Side-chain substitutions in a minibinder against acetaldehyde dehydrogenase

The target is acetaldehyde dehydrogenase from Actinomycetota, with the sequence: MVDVPNRALITEAAAELLRTLQGRHGALMFHQSGGCCDGSSPMCYPDGEFLVGDRDVLLGTLDVGDADARSKGTFGVPVWISGSQFEAWKHTQLVIDVVPGRGGGFSLETPEGMRFLSRGRAYTEEENRLLDGDPPVTGSRYERGERPRDGGTHVVAEASDACPIPAARPAIAHS

The starting design is a minibinder of 69 residues: GRRTAYFEYEGPYGTVDVLFELDDDDEPTSAVAQDKDDPGRRLRLSRKRARELARRHARLFRDFLRRAR

All structures and effects on binding described here are computed, not measured.

The first candidate carries Y9Q+L53I. In the starting design, which serves as the initial reference, Y9 on strand 1 has no steady target contact, while L53 on helix 1 rests against target F106. The modelled interaction gets weaker, and neither substitution is kept. The candidate cannot be placed reliably on the target, so the loss cannot be traced to a contact, and the two substitutions cannot be judged separately.

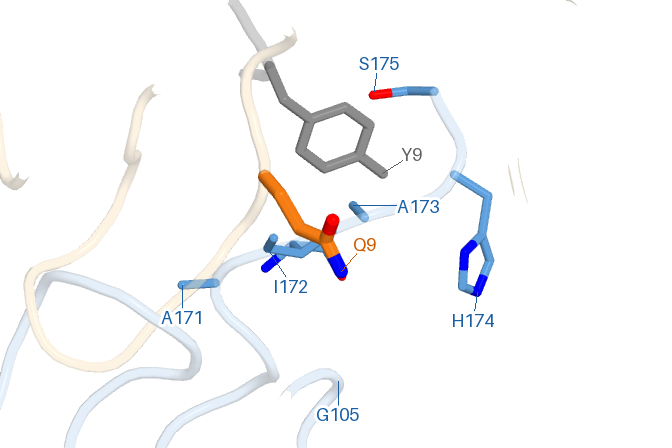
Y9Q laid onto the reference pose near target G105 and A171 to S175, with the old side chain gray, the new one orange and target residues blue. Throughout, dashed lines are the polar contacts of just the one model drawn; the text goes by what most predictions agree on, which may be fewer bonds.

V16W changes a valine on strand 2 that only grazes target C37. This substitution is expected to enhance affinity greatly, and the candidate becomes the reference. The binder shifts its pose, W16 lies against target F106, and binder R44 loses its contact with target L51. The broad indole probably helps by covering a phenyl ring that valine does not reach.

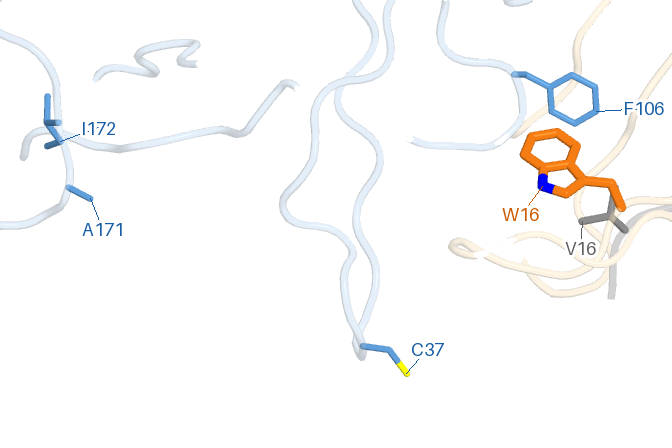
V16W with target C37, F106, A171 and I172.

R49F replaces an arginine on helix 1 that forms a salt bridge with target E49, hydrogen-bonds to the backbone of target F106 and touches target P46 and L108. The modelled interaction gets much weaker, and the reference stands. No dependable bound structure emerges. Phenylalanine offers neither a positive charge nor a side-chain hydrogen-bond donor, which likely explains the loss.

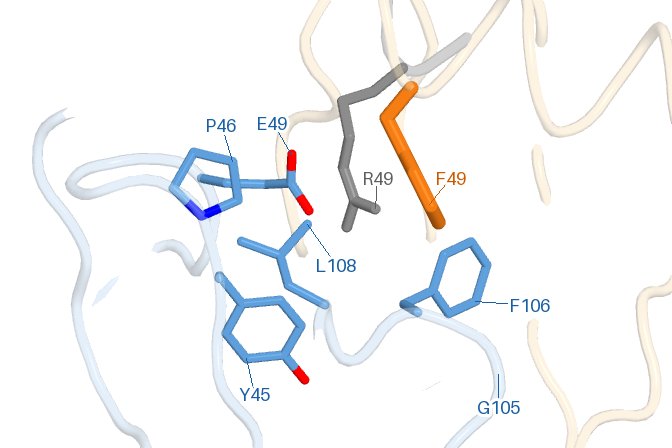
R49F laid onto the reference pose, with target Y45, P46, E49, G105, F106 and L108.

On strand 4, L43M alters a leucine seated among target Y45, E49, F50 and F106. Predicted affinity is about the same, so leucine stays. Methionine meets the same residues, with some rearrangement of contacts at binder Y13 and R49. A flexible nonpolar chain of similar size apparently fills this largely aromatic site equally well.

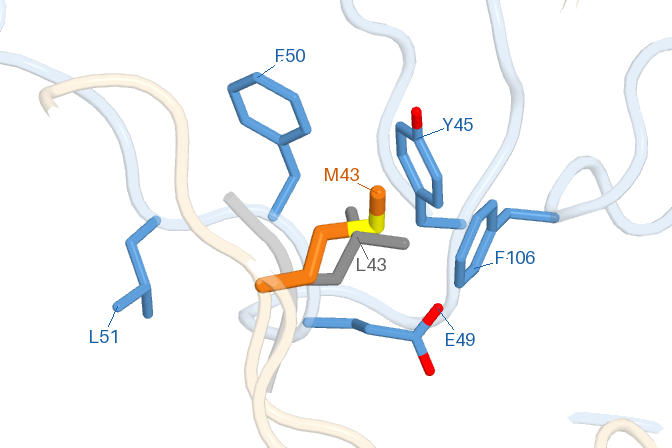
L43M with target Y45, E49, F50, L51 and F106.

L45A+R49F shortens a strand 4 leucine that touches target E49 and F106, and also replaces the arginine bonded to those same residues. The pair is expected to reduce affinity sharply and is set aside. Its position on the target is uncertain. Since R49F alone already causes a large loss, the cost of L45A, if any, remains unknown.

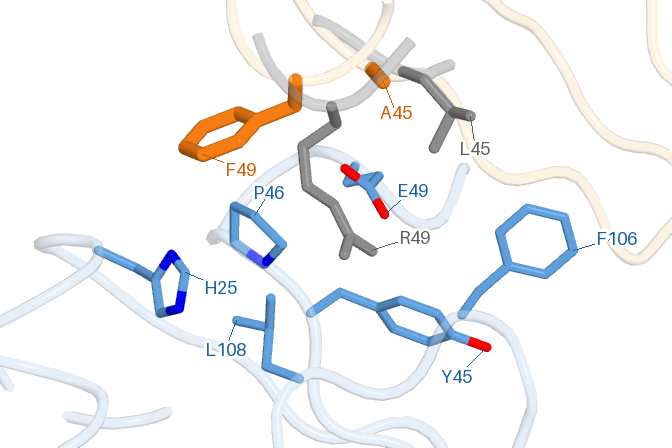
L45A+R49F laid onto the reference pose, with target H25, Y45, P46, E49, F106 and L108.

W16I exchanges the tryptophan lying against target F106 for isoleucine. A much weaker modelled interaction results, and W16 is retained. The prediction gives no trustworthy arrangement of the complex. Isoleucine and valine are both smaller, branched and aliphatic, and both fare far worse than tryptophan, suggesting that this position needs reach or an aromatic face beyond simple hydrophobicity.

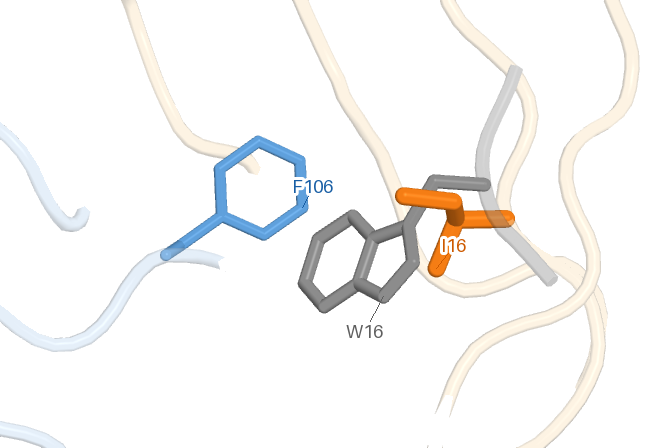
W16I beside target F106.

In V18L+R49V, a strand 2 valine with no lasting target contact changes along with the arginine that pairs with target E49. The modelled interaction weakens greatly, leaving the reference in place. The binder has no well-defined placement. Loss of the arginine's polar bonds is the likely cause, although V18L is not examined alone.

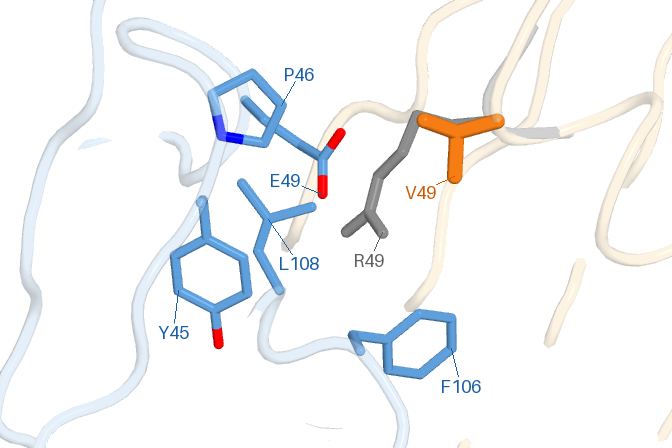
R49V laid onto the reference pose, with target Y45, P46, E49, F106 and L108.

A33L enlarges a strand 3 alanine in contact with target F106. Expected affinity hardly moves, and the substitution is not adopted. Leucine also touches target F106, but binder L45 ceases to, while contacts shift at binder Y13 and R44. The extra bulk may simply trade one contact with the ring for another.

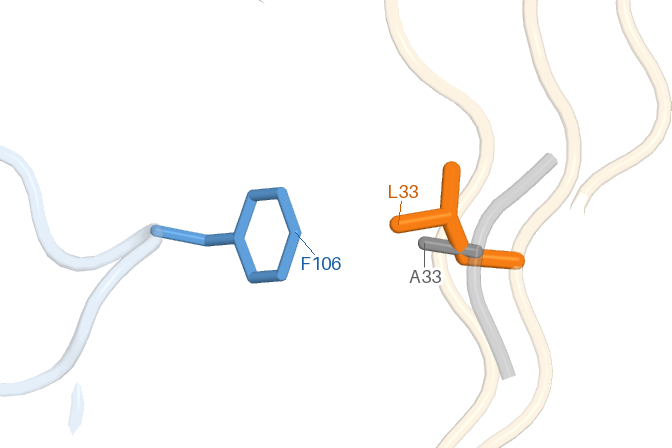
A33L beside target F106.

R49M puts methionine in place of the arginine that bonds to target E49 and F106 and lies against target P46 and L108. This is expected to reduce affinity severely, so R49 remains. No reliable complex is obtained. Methionine preserves much of arginine's length and flexibility, which points to the charged, hydrogen-bonding tip as the part that matters.

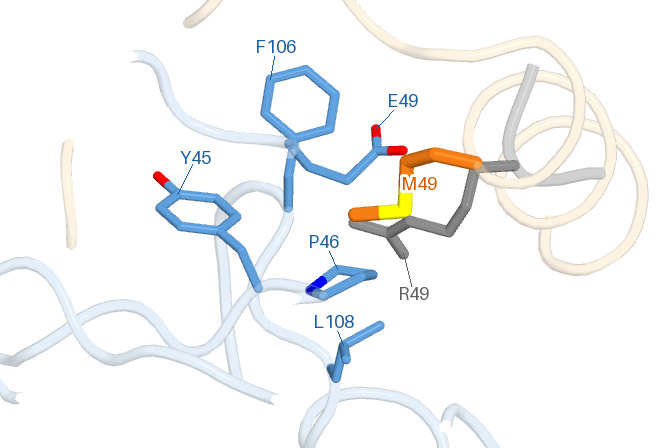
R49M with target Y45, P46, E49, F106 and L108.

G11T+Y13E changes a strand 1 glycine with no steady partner and a loop tyrosine that touches target D38, M43, G103 and G104. The modelled interaction gets much stronger, and both substitutions join V16W in the reference. T11 now meets target G105, while E13 stays against target M43 and G104 and hydrogen-bonds to the backbone of target G105 and F106. Binder P12 and R44 also gain contacts with target G104 and L51, respectively. A carboxylate plausibly suits the accessible backbone NH groups of this glycine-rich target loop, but the gain cannot be assigned to either substitution alone.

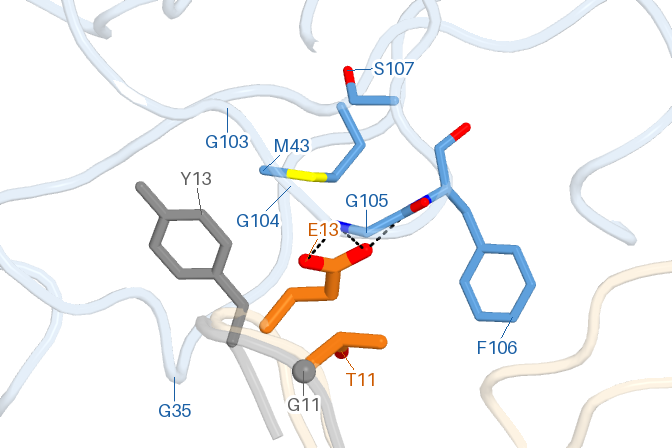
G11T+Y13E with target G35, M43 and G103 to S107.

F64A removes a ring from helix 2, where the phenylalanine makes no persistent contact with the target. It is expected to enhance affinity and is carried into the reference. Alanine makes no steady contact either, and binder P12 loses its contact with target G104. The contacts do not explain this improvement.

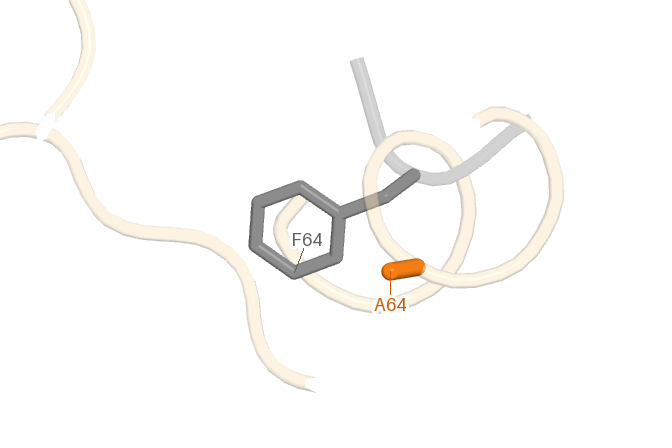
F64A, with no target residue near enough to be drawn.

D38Y replaces a binder loop aspartate that has no regular partner on the target. The modelled interaction is essentially unchanged, and the reference stays. Tyrosine only brushes target G34, G35 and C36, probably too lightly to bury much of its ring.

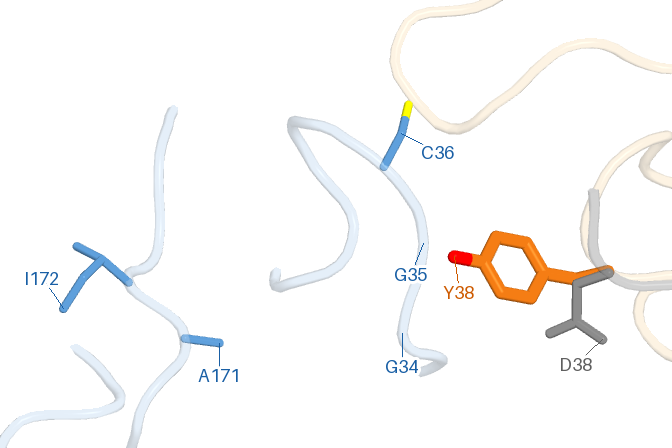
D38Y with target G34, G35, C36, A171 and I172.

L43I swaps the leucine among target Y45, E49, F50 and F106 for its isomer. Here the modelled interaction gets weaker, so leucine is kept. Isoleucine has the same neighbours, and binder Y9 gains a contact with target G105. However, binder E13 loses its hydrogen bond to target F106, and binder R49 no longer touches target P46. Because methionine is tolerated, branching next to the backbone may be what disturbs the fit.

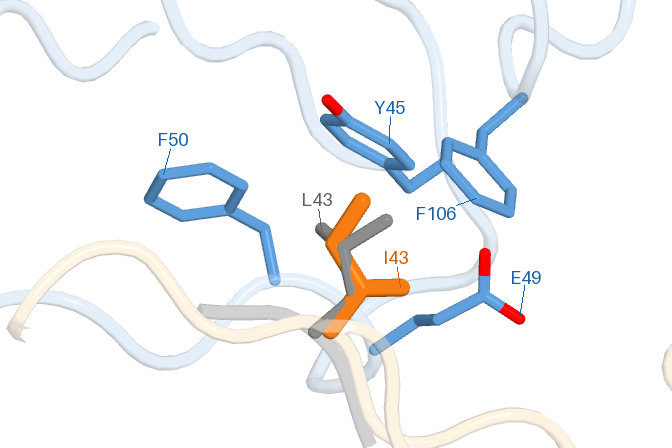
L43I with target Y45, E49, F50 and F106.

D37M concerns another binder loop aspartate without a stable target contact. There is no appreciable change in predicted affinity, and the reference is retained. Methionine does not engage the target either, which presumably makes the exchange of charge for a nonpolar chain unimportant here.

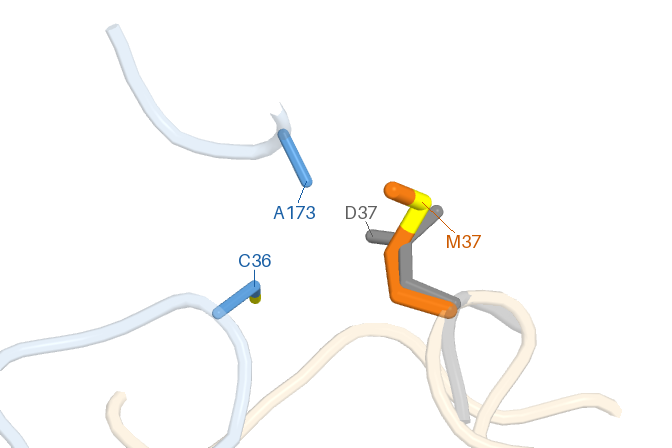
D37M with target C36 and A173.

P12W replaces a loop proline that skims target C37, D38, R102, G103 and G105. Expected affinity stays about level, and proline remains. Tryptophan reaches target S41, M43, G103, G104 and R115 and hydrogen-bonds to the backbone of G103, while binder E13 loses its bond to target F106. That loss may offset the larger contact area.

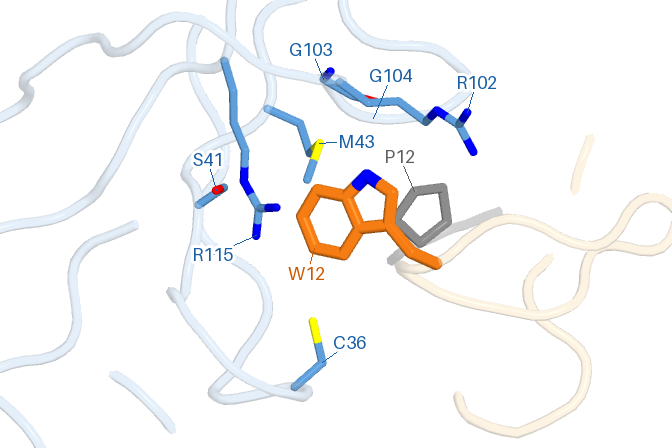
P12W with target C36, S41, M43, R102, G103, G104 and R115.

R41Y+R49N replaces two binder arginines. R41 on strand 4 hydrogen-bonds to target S33 and touches target F50, while R49 bonds to target E49 and F106. The combination is expected to reduce affinity greatly and is not kept. The candidate finds no convincing position on the target. Asparagine is short and uncharged, so the result fits the other losses seen when R49 is replaced, though R41Y may contribute.

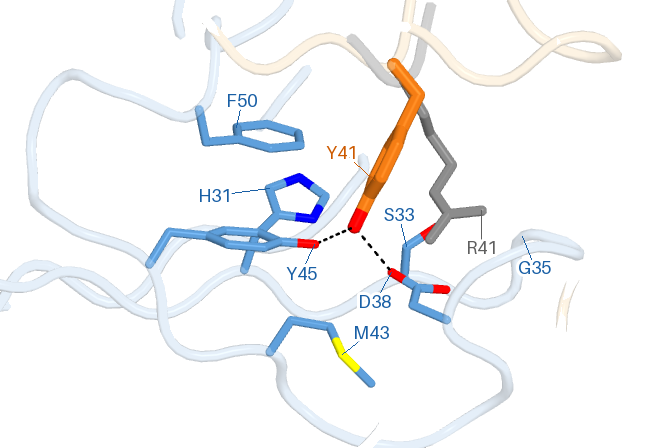
R41Y with target H31, S33, G35, D38, M43, Y45 and F50.

The best design overall is V16W+G11T+Y13E+F64A, with a confidently predicted interface and a much stronger modelled interaction than the start. Its sequence is: GRRTAYFEYETPEGTWDVLFELDDDDEPTSAVAQDKDDPGRRLRLSRKRARELARRHARLFRDALRRAR

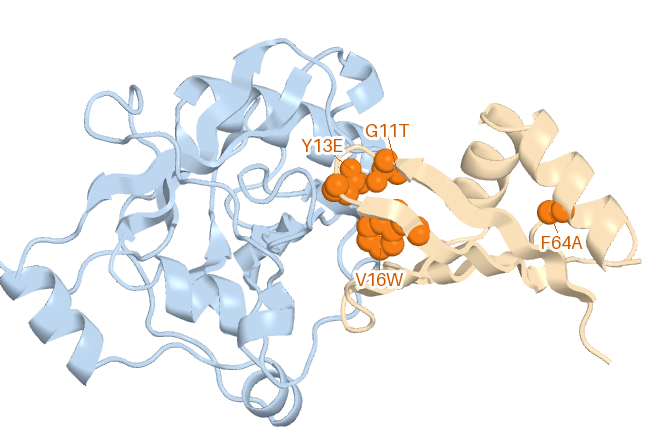
The final complex, with the target pale blue, the binder pale orange and side chains that differ from the start as orange spheres.

The predictions favor a binder that surrounds target F106 with nonpolar surface, supplied here by Y9, W16, A33, L43, L45 and L53. Tryptophan is much preferred to valine or isoleucine at binder position 16, and position 43 takes leucine or methionine better than isoleucine. Alongside this cluster, binder R42 and R44 pair backbone to backbone with target L51 and E49, and binder R41 hydrogen-bonds to target S33.

They also favor arginine at binder position 49, where it joins target E49 to the backbone of F106. Every candidate lacking it has a much weaker modelled interaction, so uncharged replacements are best avoided. At the target's glycine-rich loop, the preferred pair is binder T11 with E13, whose hydrogen bonds to the target backbone accompany one from binder R56. Alanine is favored over phenylalanine at binder position 64, for reasons the contacts leave open, whereas the larger side chains tried at positions 12, 33, 37 and 38 bring no predicted gain.